User: The target is a carrier domain-containing protein from Flavobacteriaceae.

Target sequence: MKKELFLEEIKEILLLEEKNITTDTPIEIDSMASLLLIAFFDEKFSKSITQDEIKEMKQINDLINFVGTDNLT

Starting binder sequence: SNSKLEELFEIAKARAEEALEKVPDDPEAAKRIKKAIKLIEAFERYVENNDGGISDDIEEALRDIFTDQLFDARQLLQ

Expert: All structures and effects on binding here are a prediction model's estimates, not measurements.

User: How does Ala42→Gly/Phe43→Lys/Leu62→Ile affect the binder's recognition of the target?

Expert: Predicted recognition suffers badly, and no reliable complex emerges. Originally, Phe43 in the binder's second helix and Leu62 in its third both rest against target Leu35, with Phe43 also reaching target Ala39, which binder Ala42 only grazes. Lysine may bring charge into a nonpolar patch and glycine may loosen the helix, but their effects cannot be separated.

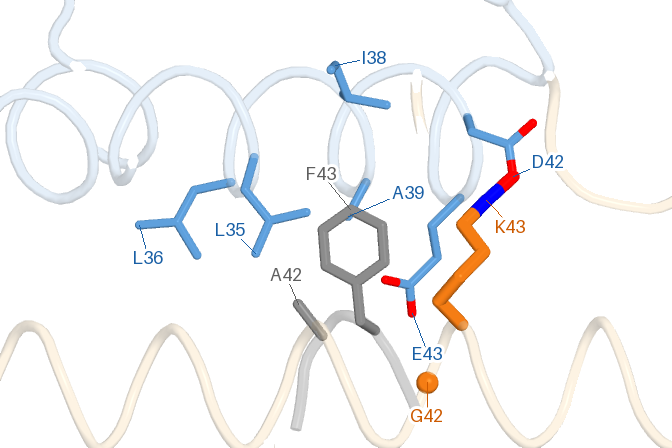
Phe43→Lys and Ala42→Gly near target Leu35, Ala39 and Asp42, with old side chains gray, new ones orange and target residues blue. Only one of the repeated predictions is pictured each time, with dashes for its possible hydrogen bonds; only those that persist from model to model count as bonds in the text.

User: Suppose Lys35→Leu is introduced. What happens to binding?

Expert: It is predicted to improve greatly, making this the running best. In the binder's second helix, lysine hydrogen-bonds to the backbone of target Ile13 and lies against Ile13, Leu15, Met32 and Leu36. Leucine gives up that bond but retains Leu15 and Met32. These greasy surroundings probably prefer a hydrocarbon side chain to a charged one.

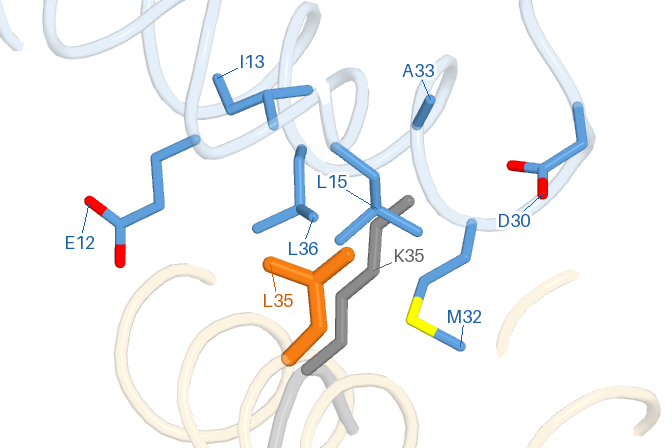
Lys35→Leu among target Ile13, Leu15, Met32 and Leu36.

User: Is the Tyr46→Arg variant a stronger or weaker binder than the running best?

Expert: Weaker, by prediction. The tyrosine, in the second helix, covers target Ala39 and Asp42. Arginine forms a salt bridge with Asp42 but loses that packing, and binder Lys38 loses its salt bridge to target Glu12. The ring's broad surface seems worth more than the new charge pair.

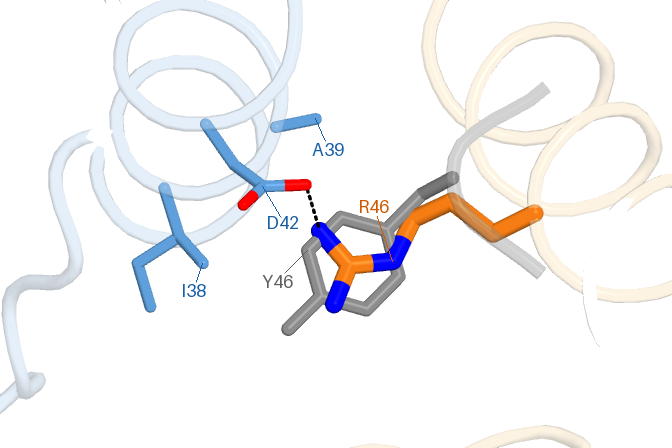
Tyr46→Arg beside target Ile38, Ala39 and Asp42.

User: True or false: with Ala61→Leu, the binder no longer binds as well as the running best.

Expert: True, it is expected to bind less well. Both side chains touch target Leu35 from the third helix, and no contact is lost, so the contacts leave the drop unexplained. Space here may simply be tight.

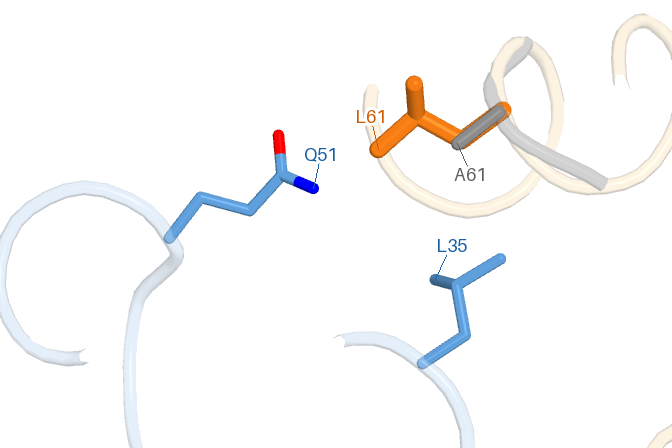
Ala61→Leu near target Leu35 and Gln51.

User: Could you help me understand the effect of Ala42→Tyr on recognition?

Expert: Predicted recognition looks essentially the same, so alanine stays. Where alanine only brushes target Ala39, tyrosine hydrogen-bonds to target Glu9 and meets Leu36, Ala39, Phe40 and Glu43. There appears to be room for a ring, but added contacts need not bring a benefit.

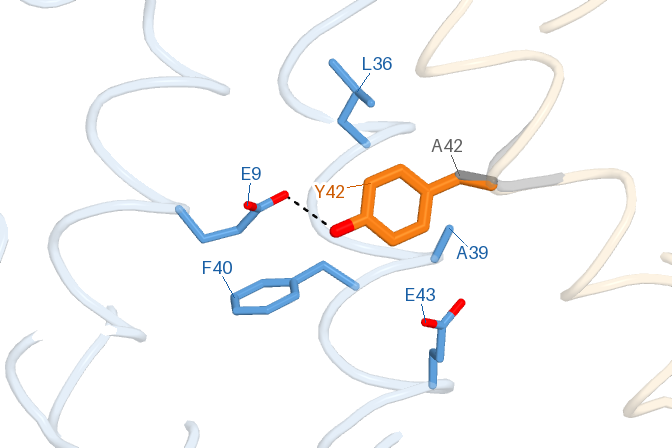
Ala42→Tyr with target Glu9, Leu36, Ala39, Phe40 and Glu43.

User: What would happen to binding with Lys13→His/Arg32→Gln/Ile40→Ala?

Expert: It would probably weaken. Binder positions 13 and 40, in the first and second helices, have no lasting contact with the target before or after. Arg32 skims target Leu15, Asp30 and Met32, and glutamine skims just Leu15 and Met32. Such small differences explain little, though losing Ile40 might disturb the binder's own fold.

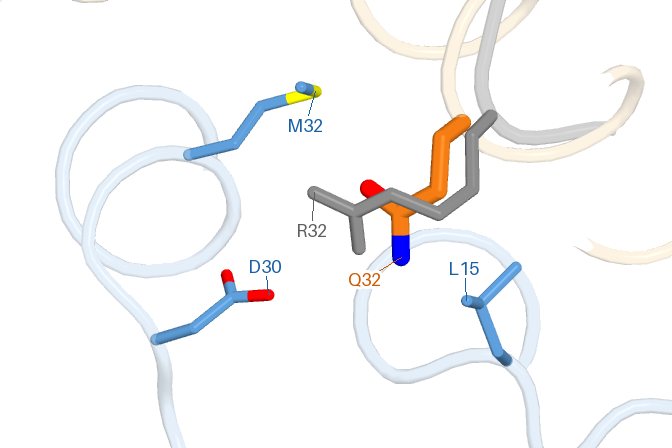
Arg32→Gln near target Leu15, Asp30 and Met32.

User: Does Leu39→Tyr give a stronger or weaker binder?

Expert: Far weaker in the prediction, with no dependable bound arrangement. Binder Leu39, in the second helix, nestles among target Met32, Leu35 and Leu36. A long, rigid ring with a polar tip probably cannot fit this nonpolar site.

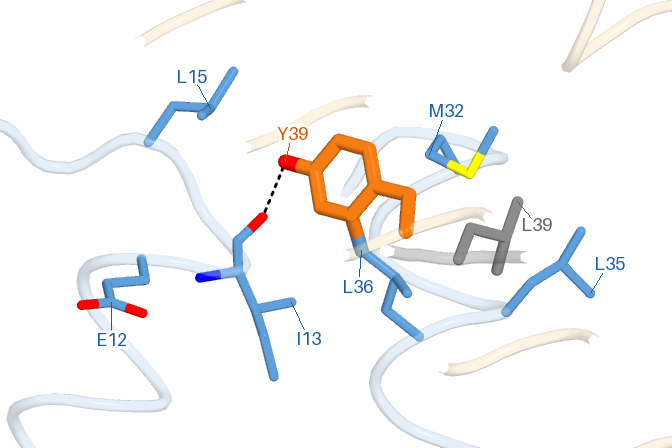
Leu39→Tyr facing target Met32, Leu35 and Leu36.

User: True or false: Leu62→Glu leaves the binder binding less well than the running best.

Expert: True, predicted binding falls sharply. Glutamate still touches target Leu35, as leucine does, so the likely problem is chemistry. Pressing a carboxylate against a hydrophobic side chain costs it water without offering a charge partner.

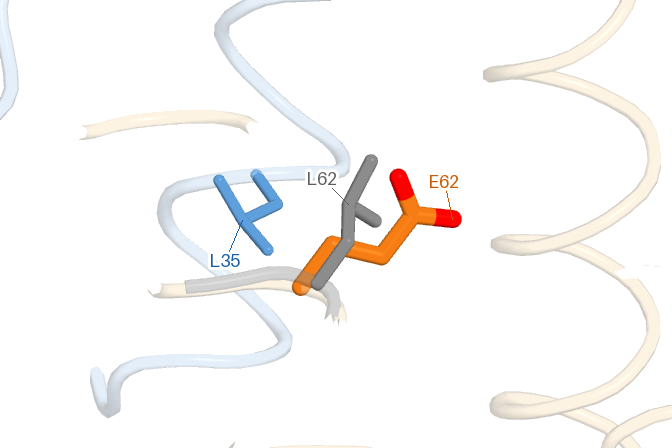
Leu62→Glu next to target Leu35.

User: I wonder how Arg32→Trp/Tyr46→Lys/Ile65→Ser affects recognition.

Expert: Predicted recognition suffers severely, leaving no trustworthy complex. The variant enlarges a peripheral residue, removes the ring over target Ala39 and Asp42, and puts a small polar group where Ile65, in the third helix, meets target Ser31 and Met32. Lost packing is a plausible cause, but no single mutation can be blamed.

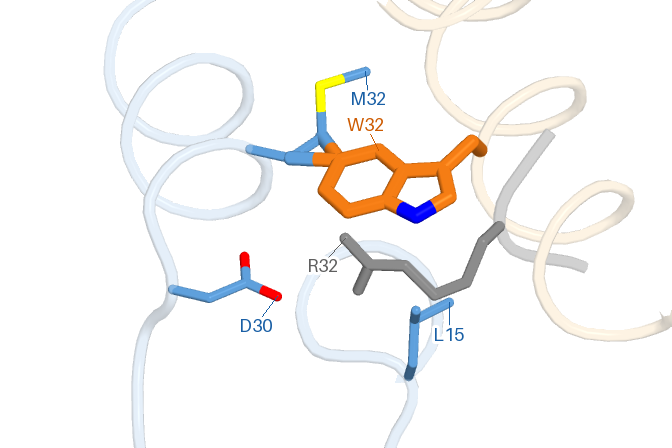
Arg32→Trp near target Leu15, Asp30 and Met32.

User: Suppose the binder carries Leu39→Ile/Ala42→Thr/Ile58→Lys. What happens?

Expert: Binding would probably weaken greatly, as the model cannot place the binder with confidence. Isoleucine and threonine branch close to the backbone, which suits helices less and may spoil position 39's fit against target Met32, Leu35 and Leu36. Lysine adds charge where Ile58, in the third helix, lightly touches target Leu35 and Ile38. Any of these could contribute.

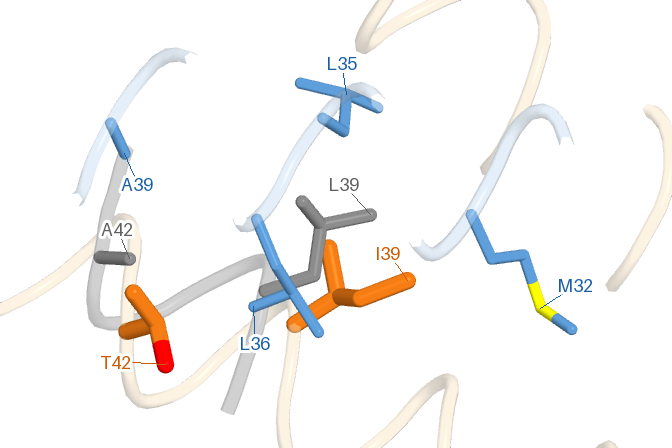
Leu39→Ile and Ala42→Thr opposite target Met32, Leu35, Leu36 and Ala39.

User: Is the Arg32→Gln/Ala36→Phe/Ile65→Val variant stronger or weaker than the running best?

Expert: Stronger, according to the prediction, and it becomes the running best. Phe36, in the second helix, sits against target Met32, which alanine hardly reaches. Val65 keeps target Ser31 and Met32 and adds Leu35, while Gln32 stays marginal. Better nonpolar coverage of the methionine and its neighbours may explain the gain, but the credit belongs to the set.

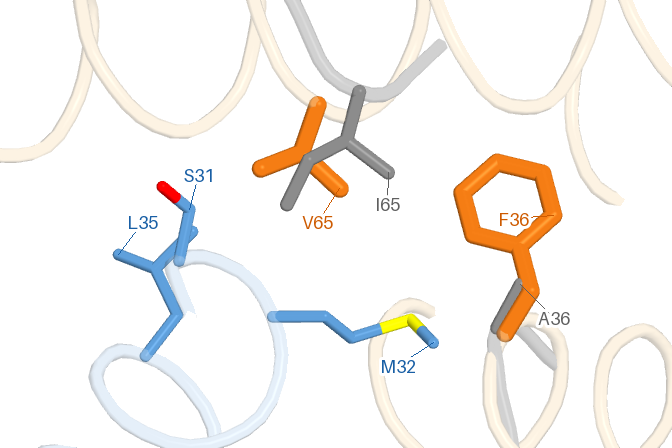
Ile65→Val and Ala36→Phe around target Ser31, Met32 and Leu35.

User: True or false: with Phe43→Tyr, the binder no longer matches the running best.

Expert: False, it is predicted to bind about as well, and phenylalanine stays. Both rings lie on target Leu35 and Ala39, and tyrosine adds a hydrogen bond to the Leu35 backbone. That bond may only repay the cost of taking the hydroxyl out of water.

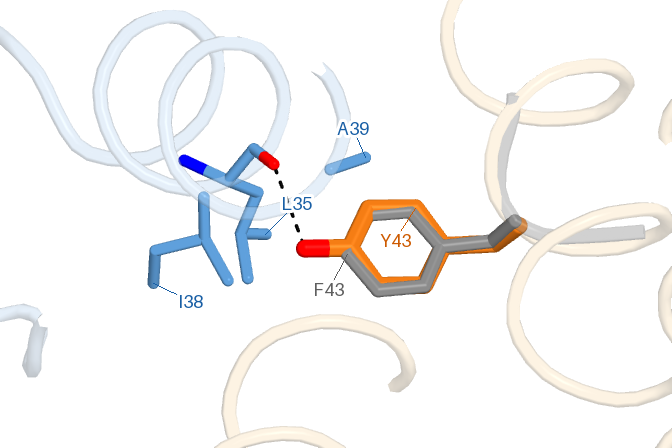
Phe43→Tyr beside target Leu35, Ile38 and Ala39.

User: What is the effect of Phe43→Tyr/Arg45→Asp/Ala61→Leu on recognition?

Expert: Predicted recognition suffers greatly. Binder Arg45, in the second helix, forms a salt bridge with target Glu43, whereas aspartate loses contact and may be repelled. Tyr43 makes the same backbone bond as before, and Leu61 now reaches target Ser31 and Gln51 as well as Leu35. Since Tyr43 alone is neutral and Leu61 hurts the earlier design, the charge reversal and the added bulk are the likelier causes.

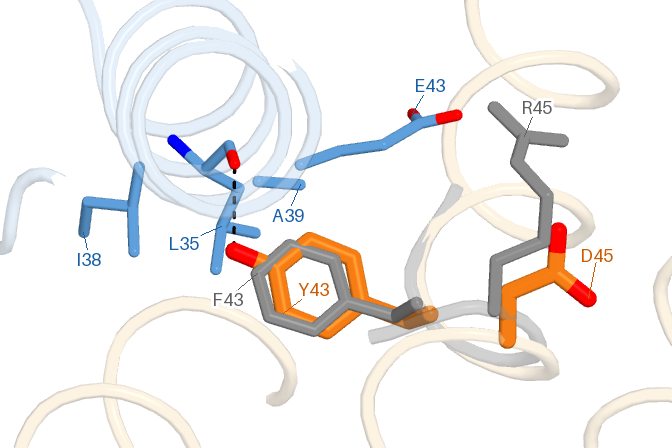
Phe43→Tyr and Arg45→Asp with target Leu35, Ala39 and Glu43.

User: Suppose Leu39→Ala/Ala42→Phe/Ile58→Leu is introduced. What happens to binding?

Expert: It is expected to weaken drastically, with no convincing complex. Alanine probably leaves a gap where binder Leu39 meets target Met32, Leu35 and Leu36. Position 42 tolerates tyrosine in an earlier variant, and Ile58→Leu is a mild change at a faint contact, so position 39 is the main suspect, though it is not isolated here.

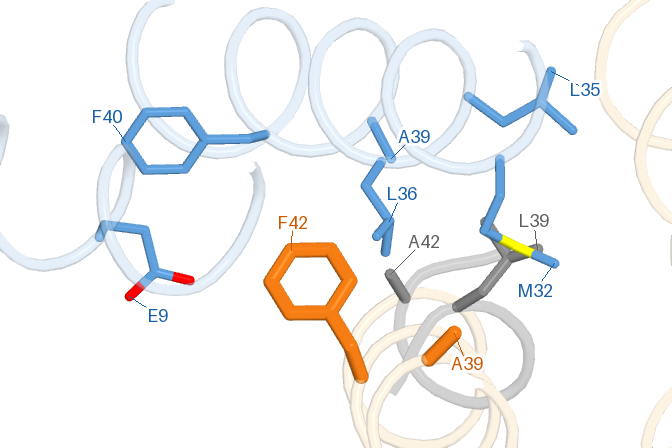
Leu39→Ala and Ala42→Phe near target Met32, Leu35, Leu36 and Phe40.

User: Is the Asp64→Thr variant stronger or weaker?

Expert: Neither, it is predicted to be about on par, so aspartate stays. Neither side chain engages the target steadily from this spot in the third helix, which presumably explains the indifference.

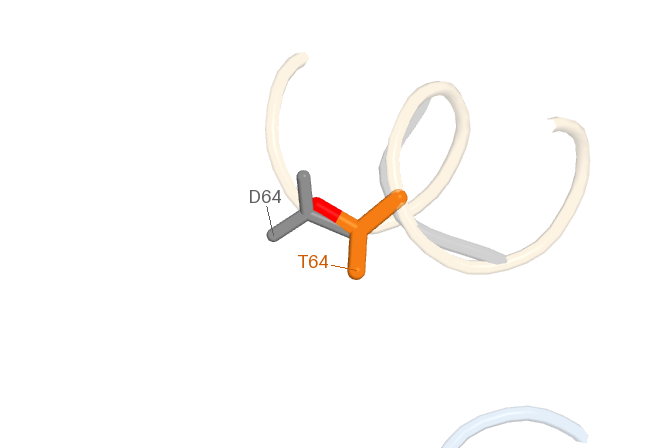
Asp64→Thr, with no target residue close enough to be drawn.

User: True or false: with Leu35→Ala, the binder no longer binds as well as the running best.

Expert: True, modelled binding is weaker. In the running best, binder Leu35 touches target Leu15, Met32 and Leu36, while alanine reaches only Met32. Together with the lysine comparison, this suggests the site needs both nonpolar character and enough size.

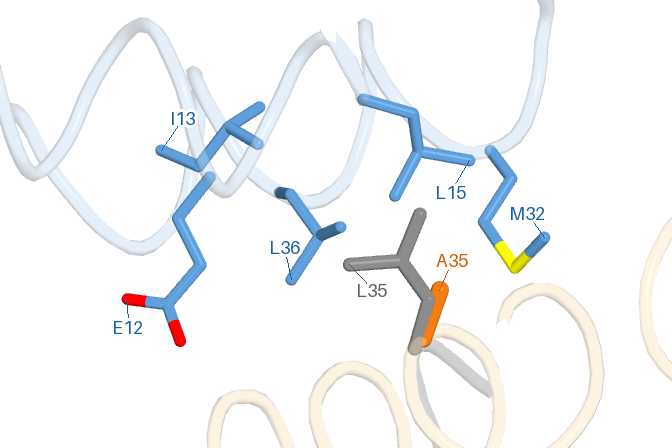
Leu35→Ala facing target Leu15, Met32 and Leu36.

User: Which design is best overall, and what does this target want?

Expert: The best carries Arg32→Gln/Lys35→Leu/Ala36→Phe/Ile65→Val. It has a confidently modelled interface and is predicted to bind far better than the start.

Final sequence: SNSKLEELFEIAKARAEEALEKVPDDPEAAKQIKLFIKLIEAFERYVENNDGGISDDIEEALRDVFTDQLFDARQLLQ

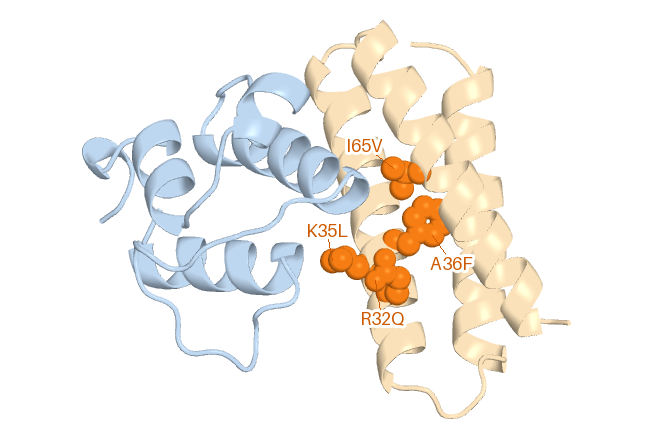
The final complex, with the target pale blue, the binder pale orange and side chains that differ from the start as orange spheres.

The predictions favor a close nonpolar fit over target Leu15, Met32, Leu35, Leu36 and Ala39. On the binder, that means leucine at 35, 39 and 62, an aromatic ring at 43, tyrosine at 46 and a small residue at 61. Phe36 and Val65 add coverage, though they are favored only jointly with Gln32.

Around this patch, binder Lys38 pairs with target Glu9 and Glu12, Arg45 pairs with target Glu43, and Asn50 hydrogen-bonds to target Asp42. These contacts suggest keeping positive or polar groups along the acidic rim, although none is varied alone.

The predictions disfavor lysine or alanine at binder position 35, tyrosine at 39, arginine at 46, leucine at 61 and glutamate at 62. Extra hydrogen bonds from 42 or 43 bring no clear computed gain, so matching the shape and greasiness of the central patch appears to matter most.